# Redesigning an antibody Fv against a DUF3194 protein

The target was a DUF3194 domain-containing protein from Methanobacteriaceae.

Target sequence: MKKLKSLNQEELDEISDFLSSTAIDYILSKVSSKELLDIDVNIEISYKTELDVDMSIALDFDEFSSCNNELINQTIDISLSALDSFLDSYRE

Starting Fv, numbered sequentially along each chain: VH: QVHLQQSGAELMKPGASVKISCKATGYTFTHYPIEWVKQRPGHGLEWLGEIATKRGITHYNEKFKGKATFTTDTSSNTAYMQLSSLTSEDSAVYYCSRNTYYVPMPYWGQGTSVTVSS VL: DIVMTQATPSIPVTPGESVSISCRSNKSLLDRYGFNNLYWFLQRPGQSPRLLIFRASFRASGVPDRFSGSGSGTAFTLRISRVEAADVGIYFCLQGFEKPYTFGAGTKLELK

Here is the predicted structure of the unmutated complex.
């Protein structure tokens, strides 16, 4: 696995946008858009000796729909898995 | 709706070059890379490589390095592939596909047939 | 490069039967997040490939539940229950674990 290059703020913003877009896309592939009222994705990124990502998701469902913490955890896991592929263009 | 519209079929002579376009609609073009795939009868599907559309960063399958060149025009949401020094082995259907990073090729263009005669 | 093997080039079927299509890799496709980077496509005559299954077992949008994927690591199976005439075509597996991405040679599903 090749090492990440130094990342500037624009590139960190690109990573944040990628994670947000990927999480939203995955959630919408799993639940009806009629049942889901809102998706809030929060991403905090730092890069010191290594890339450090903290990702959290809140879902707002119709009151007659079940909320599923398993979906949130799965979305975070698949988004971080996808990040490895995304980062290939940032490796030397 | 994600849609990838490719340019039309090409009939080419050996030694020429051809440029195939892939126009993307229904999503933000710069958020996702474009993949290129070759299909010949008897050789199946072969991944040619990809281009990260925001920064123009390319990854080529080593087998096709120097044969295929990828570019984009972000003002027209269009990816391009150029094939150089055409031979009969380049006769194929070429596809573009949009990567979503958790699925490498979920959306495909309709394909562009390239035929290299003589 | 990761080699993807679909050992059976053709499977004749009768509508209503169930069928399984196998795909093997020479390297594990399981990532550190527990996902298998294995994908199944159907290509009908004259059409582009259509995604059926992603990450070994997740159905793509609009794919009927009679299609299911299973397997892990190096061995994967696509199962089609109650085969219909519209299911005929060539089924490809693809590994998305590492570049270059590589396809299996395909398994043609055809009517008896």
């Amino acid at each position: 696995m090749k090492k990440l290059k130094s990342l500037n703020q624009e590139e960190l913003d690109e990573i944040s946008d990628f994670l947000s877009s990927t999480a939203i896309d995955y959630i919408l592939s799993k639940v009806s858009s009629k049942e889901l009222l809102d998706i809030d994705v929060n991403i905090e990124i730092s890069y010191k000796t290594e890339l450090d990502v903290d990702m959290s998701i809140a879902l707002d469902f119709d009151e007659f729909s079940s909320c599923n913490n398993e979906l949130i955890n799965q979305t975070i896991d698949i988004s971080l898995s996808a990040l490895d592929s995304f980062l290939d263009s940032y490796r030397e | 709706q994600v849609h990838l519209q490719q340019s039309g079929a090409e009939l080419m002579k050996p030694g020429a070059s051809v440029k195939i376009s892939c126009k993307a609609t229904g999503y933000t073009f710069t958020h996702y890379p474009i993949e290129w795939v070759k299909q010949r009868p008897g050789h199946g599907l072969e991944w040619l490589g990809e281009i990260a559309t925001k920064r123009g960063i390319t990854h080529y399958n080593e087998k096709f390095k120097g044969k295929a060149t990828f570019t984009t025009d972000t003002s027209s949401n269009t990816a391009y592939m150029q094939l150089s020094s055409l031979t009969s082995e380049d006769s194929a259907v070429y596809y573009c596909s949009r990567n979503t990073y958790y699925v490498p090729m979920p959306y495909w263009g309709q394909g562009t047939s390239v035929t290299v005669s003589s | 490069d990761i080699v993807m093997t679909q050992a059976t080039p053709s499977i004749p079927v009768t509508p209503g039967e169930s069928v399984s299509i196998s795909c093997r890799s020479n390297k594990s496709l399981l990532d550190r997040y527990g996902f298998n980077n294995l994908y199944w496509f159907l290509q009908r005559p004259g059409q582009s490939p259509r995604l059926l299954i992603f990450r070994a077992s997740f159905r793509a949008s609009g794919v009927p539940d009679r299609f299911s994927g299973s397997g892990s690591g190096t061995a994967f199976t696509l199962r089609i229950s109650r085969v219909e005439a519209a299911d005929v075509g060539i089924y490809f597996c693809l590994q998305g674990f590492e570049k270059p991405y590589t396809f299996g040679a395909g398994t043609k599903l055809e009517l008896k």

All structures and binding outcomes here were predicted computationally rather than measured.

## CDR-H2 and the VL contacts

The first candidate changed VH isoleucine 57 to leucine, VL aspartate 31 to glycine and VL phenylalanine 54 to threonine. The isoleucine had rested against target Ser89, the aspartate had hydrogen-bonded to target Ser81, and the phenylalanine, a framework residue, had touched target Tyr26. The combination ranked worse, so the starting design remained the template. No reliable pose emerged. Losing a hydrogen bond and an aromatic contact may have hurt, but no single substitution could be blamed.

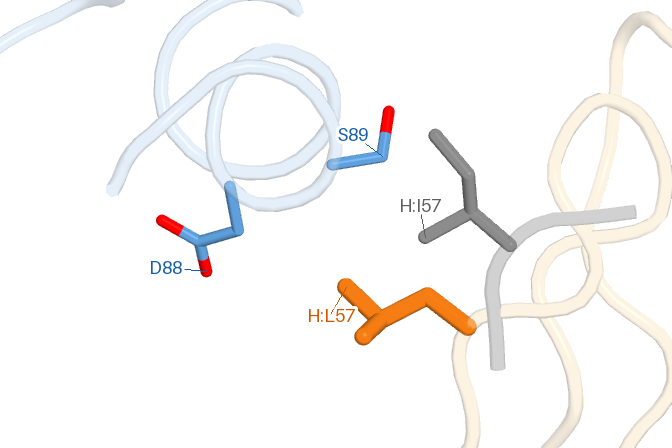
VH isoleucine 57 to leucine near target Asp88 and Ser89, with the old side chain gray, the new one orange and target residues blue. The close-ups each come from a single predicted structure, whose polar contacts are dashed; a bond that most other predictions lack is treated as absent in the text.

Next came VL tyrosine 33 to aspartate in CDR-L1, where the tyrosine had lain against target Leu80 and Ser81 and hydrogen-bonded to the Leu80 backbone. This was predicted to be neutral and was not kept. The aspartate made no lasting contact, and the pose shifted. VH Arg55 moved away from target Lys5 and Glu11, and VH Tyr102 from target Thr22. Meanwhile VH His31 and Tyr32 reached target Phe18, perhaps offsetting the losses.

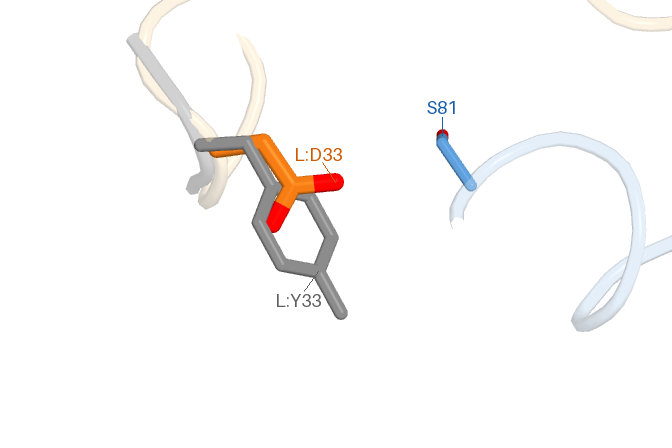
VL tyrosine 33 to aspartate near target Ser81, with the old binder laid onto the new pose.

In CDR-H2, VH alanine 52 to valine was paired with VH lysine 54 to arginine. The alanine had lacked a steady partner, while the lysine had leaned on target Glu14. The pair ranked better and became the template. Valine grazed target Ser89, arginine brushed target Glu14, Phe86 and Tyr90, and neighboring VH Arg55 no longer sat near target Lys5. A fuller fit or less repulsion between positive charges could explain the gain.

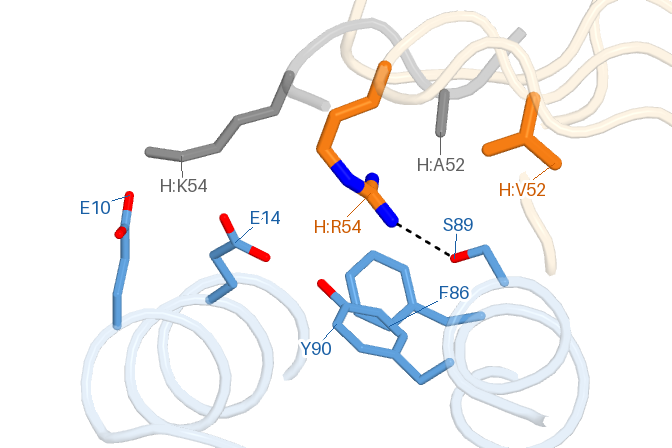
VH lysine 54 to arginine and alanine 52 to valine, with target Glu14, Phe86, Ser89 and Tyr90.

## The CDR-H3 tyrosines and surrounding loops

One candidate combined VH arginine 54 to phenylalanine, VH tyrosine 101 to alanine and VL tyrosine 33 to phenylalanine. The arginine's contacts had been light, whereas VH Tyr101 had nestled against target Phe18, Ser85 and Phe86, and VL Tyr33 against target Leu80 and Ser81. It ranked far worse and could not be placed with confidence. Removing the ring at VH 101 was a plausible cause, though not an isolated one.

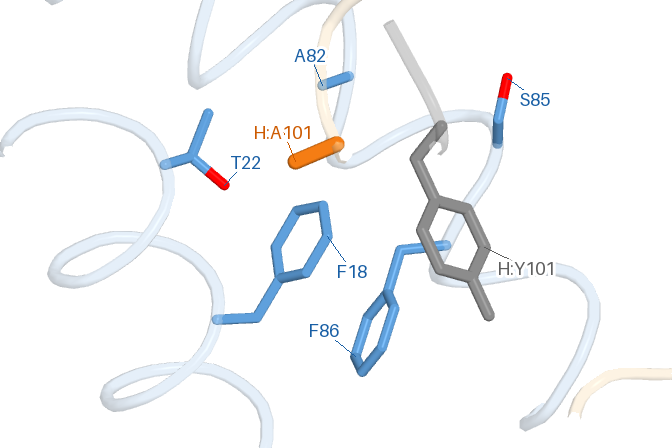
VH tyrosine 101 to alanine, facing target Phe18, Ser85 and Phe86.

VH tyrosine 102 to leucine came with VL aspartate 31 to threonine. The tyrosine had touched target Thr22 and Ile78 and hydrogen-bonded to target Asp25, while the aspartate had bonded to target Ser81. Together they were predicted to impair binding severely, and the pose was uncertain. Leucine lacks a hydroxyl and threonine a carboxylate, so either could have disturbed a polar contact.

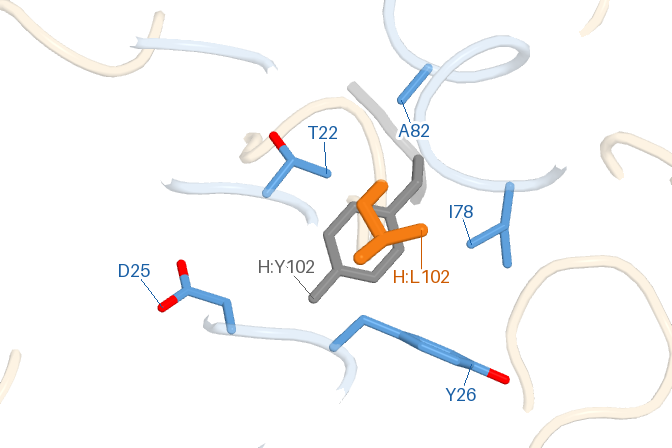
VH tyrosine 102 to leucine among target Thr22, Asp25, Tyr26 and Ile78.

Changing VH isoleucine 57 to asparagine put an amide where a hydrocarbon had met target Ser89. The candidate ranked about the same, and the template stayed. Asparagine found no regular partner, VH Arg55 lost target Glu11 and Tyr90, and VH His31 gained target Phe18. The isoleucine's contact seemed either minor or easily compensated.

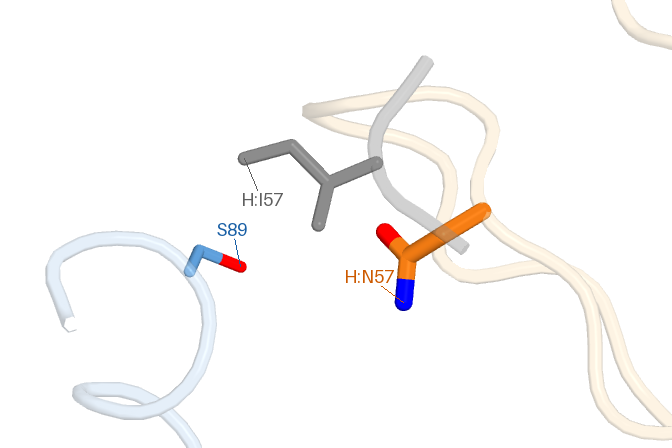
VH isoleucine 57 to asparagine beside target Ser89.

VH tyrosine 101 to leucine, made alone, replaced the ring that lay against target Phe18, Ser85 and Phe86. It was predicted to be strongly deleterious, with no dependable pose. Hydrophobicity alone apparently could not replace a broad, flat ring beside the target's phenylalanines, although the missing hydroxyl might also have mattered.

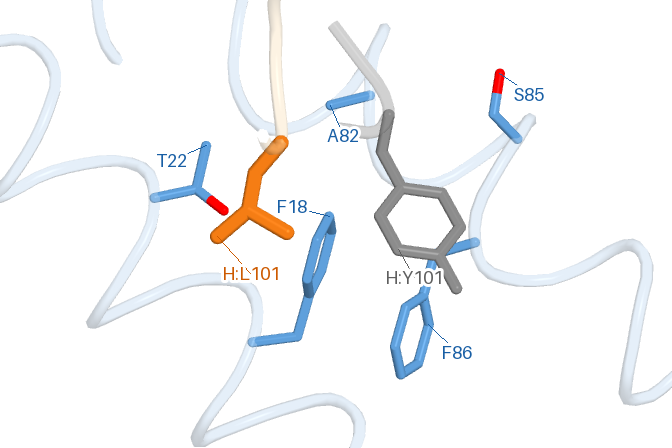
VH tyrosine 101 to leucine, laid onto the template's pose near target Phe18, Ser85 and Phe86.

VH tyrosine 101 to isoleucine offered the same target patch a side chain that branches closer to the backbone. This ranked worse, again without a trustworthy pose. Like leucine, isoleucine probably lacked the reach and shape of tyrosine. No contacts were available to explain its smaller penalty.

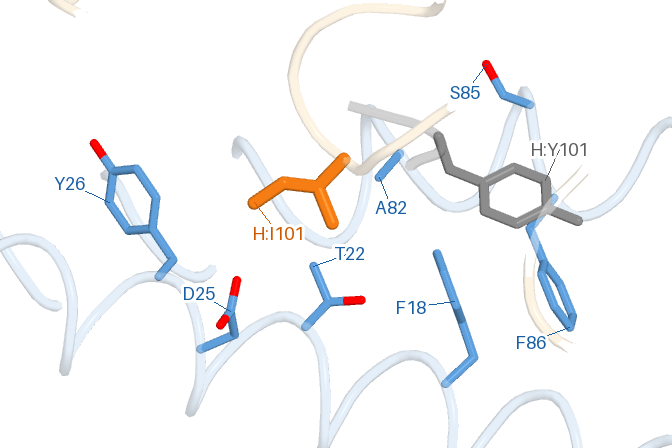
VH tyrosine 101 to isoleucine, laid onto the template's pose near target Phe18, Ser85 and Phe86.

Another candidate changed VH arginine 54 to serine, VH tyrosine 101 to tryptophan and VH tyrosine 102 to lysine. The arginine had skimmed target Glu14, Phe86 and Tyr90, while the tyrosines had covered the target patches around Phe18 and Thr22. Predicted binding was greatly impaired, and no clear pose formed. Tryptophan may have been too bulky, or lysine a poor replacement for a ring despite nearby target Asp25, but the effects could not be separated.

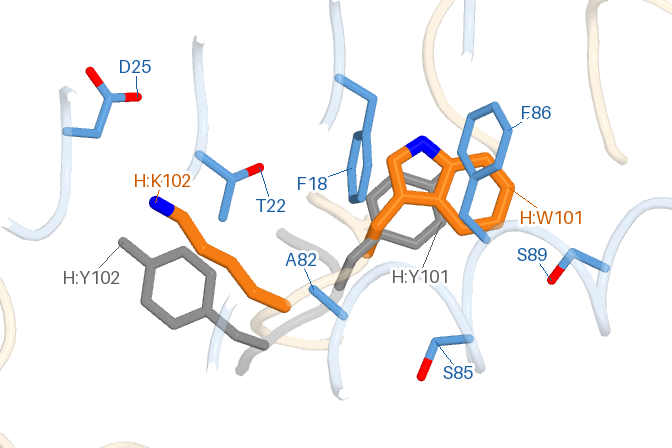
VH tyrosine 101 to tryptophan and tyrosine 102 to lysine, with target Phe18, Thr22, Asp25 and Phe86.

## Arginines facing the acidic residues

VH arginine 55 to serine was combined with VL arginine 32 to leucine. The VH arginine had formed salt bridges with target Glu11 and Glu14 and touched target Tyr90, and the VL arginine had paired with target Asp84. The candidate ranked far worse, its placement unresolved. Removing positive charges opposite acidic residues was the likely cost.

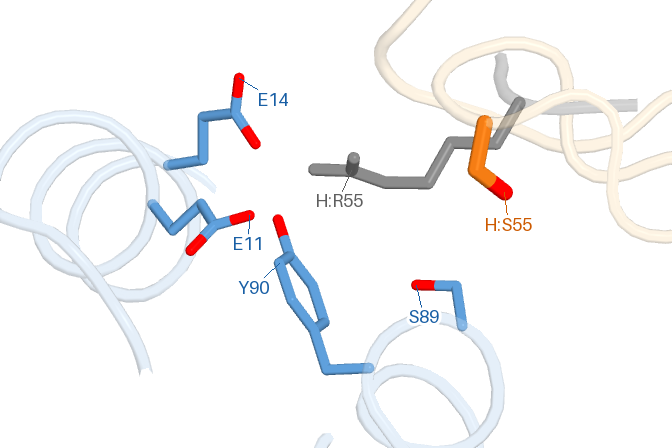
VH arginine 55 to serine near target Glu11, Glu14 and Tyr90.

VH arginine 55 to tyrosine then altered only the partner of target Glu11, Glu14 and Tyr90. The substitution was predicted to be highly deleterious. Although no reliable pose was available, the result suggested that a large side chain was insufficient here without arginine's charge or flexibility.

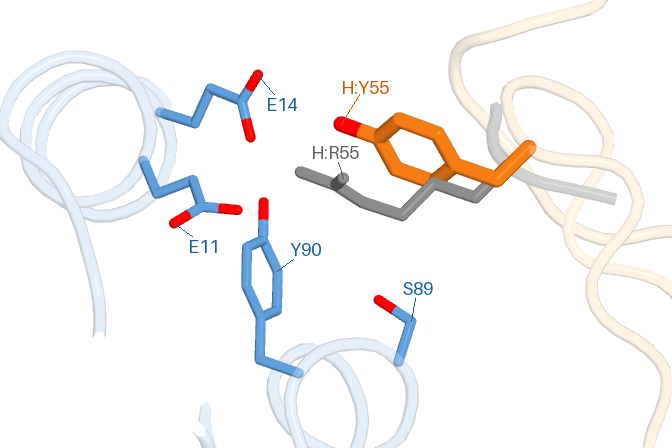
VH arginine 55 to tyrosine, laid onto the template's pose near target Glu11, Glu14 and Tyr90.

## CDR-L1, CDR-H1 and CDR-H2

VL asparagine 37 to leucine changed a CDR-L1 residue that had no sustained contact with the target. It was predicted to be beneficial and joined the template. Leucine made no steady contact either, and VH Arg55 lost its packing against target Tyr90, so the contacts did not explain the gain. Better support for the loop from within the antibody was one possibility.

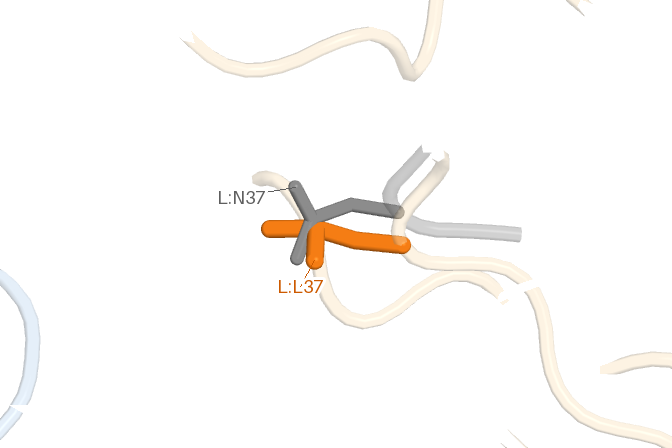
VL asparagine 37 to leucine, with no target residue close enough to draw.

The following candidate changed histidine 31 to lysine, tyrosine 32 to phenylalanine and histidine 59 to phenylalanine, all in VH. His31 had lacked a stable contact, while Tyr32 had only grazed target Ser21, and His59 target Ser89. The set ranked better and was carried forward. VH Lys31 now brushed target Ser21, VH Phe32 had no steady partner, and VH Phe59 settled against target Asp88 and Ser89. That serine also gained packing from VH Val52 and a hydrogen bond from VH Arg54. This closer fit may have outweighed losing the bond from VH Tyr102 to target Asp25 and the contact of VL Phe54 with target Tyr26, though no substitution could be credited alone.

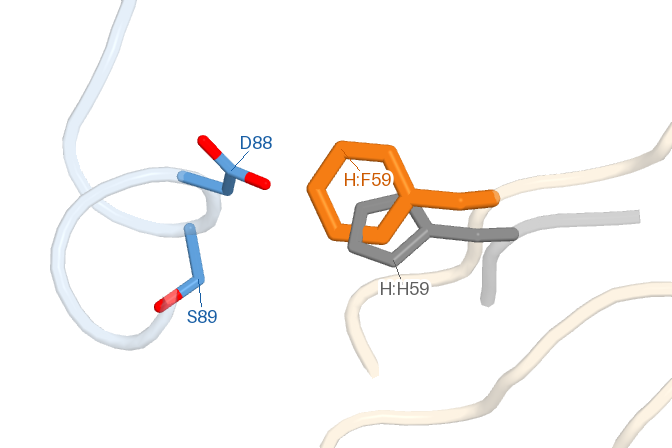
VH histidine 59 to phenylalanine beside target Asp88 and Ser89.

## CDR-L2, CDR-L3 and CDR-H3

VL phenylalanine 58 to valine shortened a CDR-L2 side chain that had rested on target Tyr26. It was predicted to impair binding. Valine held no contact, probably being too short to reach the target's ring. Across the interface, VH Arg54 also lost its hold on target Ser89 and Tyr90.

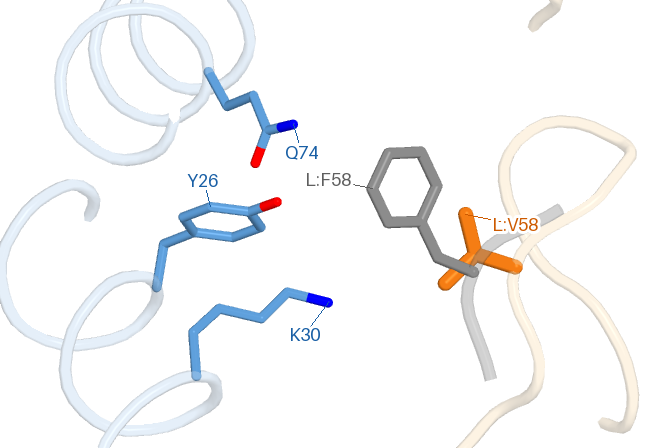
VL phenylalanine 58 to valine near target Tyr26, Lys30 and Gln74.

In CDR-L3, VL lysine 99 to arginine replaced the salt-bridge partner of target Asp88. The candidate ranked far worse. The pose shifted, and arginine formed no persistent contact despite carrying the same charge. Its broader guanidinium group may not have fitted where lysine's amine did.

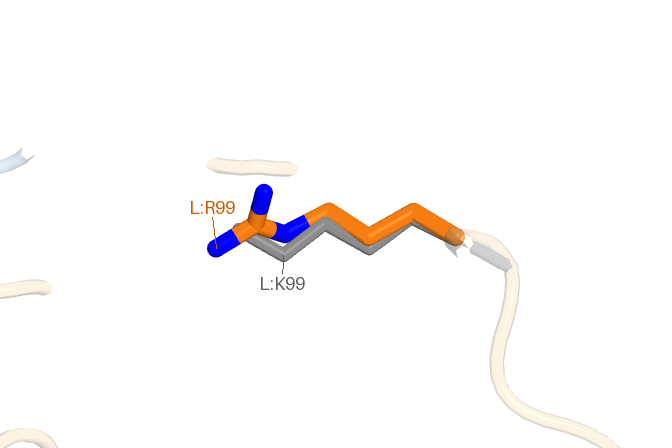
VL lysine 99 to arginine, with the old binder laid onto the new pose and no target residue close enough to draw.

VH tyrosine 101 to methionine was paired with VL lysine 99 to asparagine. The tyrosine had contacted target Phe18, Ala82, Ser85 and Phe86, and the lysine had bridged to target Asp88. This pair was predicted to be strongly deleterious. The Fv took a different pose in which neither new residue engaged the target steadily, consistent with the earlier single substitutions at both positions.

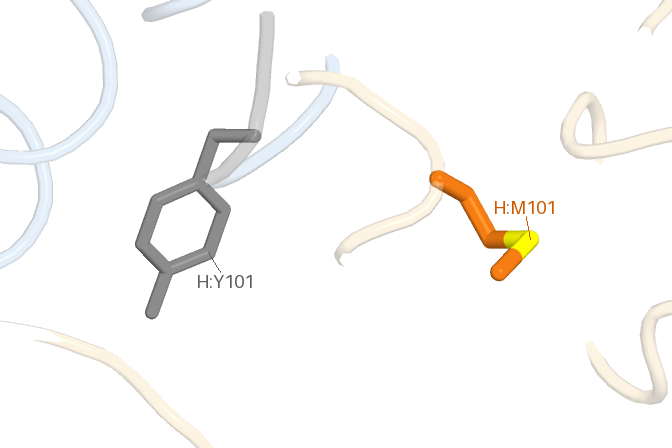
VH tyrosine 101 to methionine, with the old binder laid onto the new pose and no target residue within drawing range.

## The whole interface

The best design carried VH Lys31, Phe32, Val52, Arg54 and Phe59, plus VL Leu37. It ranked far better than the start, and its interface was predicted with moderate confidence.

Final sequence: VH: QVHLQQSGAELMKPGASVKISCKATGYTFTKFPIEWVKQRPGHGLEWLGEIVTRRGITFYNEKFKGKATFTTDTSSNTAYMQLSSLTSEDSAVYYCSRNTYYVPMPYWGQGTSVTVSS VL: DIVMTQATPSIPVTPGESVSISCRSNKSLLDRYGFNLLYWFLQRPGQSPRLLIFRASFRASGVPDRFSGSGSGTAFTLRISRVEAADVGIYFCLQGFEKPYTFGAGTKLELK

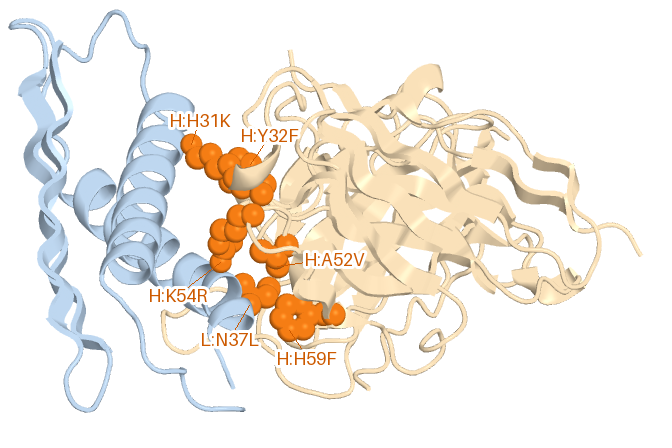
The final complex, with the target pale blue, the binder pale orange and side chains that differ from the start as orange spheres.

Against this helical surface, the predictions favored aromatic packing supported by positive charges. The clearest preference was for tyrosine at VH 101, against target Phe18 and Phe86. Single substitutions also supported phenylalanine at VL 58 beside target Tyr26, arginine at VH 55 near target Glu14, and lysine at VL 99 opposite target Asp88.

Evidence from combined substitutions was less direct. It favored keeping VH Tyr102 against target Thr22 and Ile78, VL Asp31 bonded to target Ser81, and VL Arg32 paired with target Asp84. It also favored VH Val52, Arg54 and Phe59 around target Ser89. Leucine was preferred at VL 37 without any steady contact, while VL 33 and VH 57 each tolerated a polar replacement.

The predictions argued against trading the rings at VH 101 or VL 58 for aliphatic side chains, removing the charge at VH 55, or treating arginine as interchangeable with lysine at VL 99.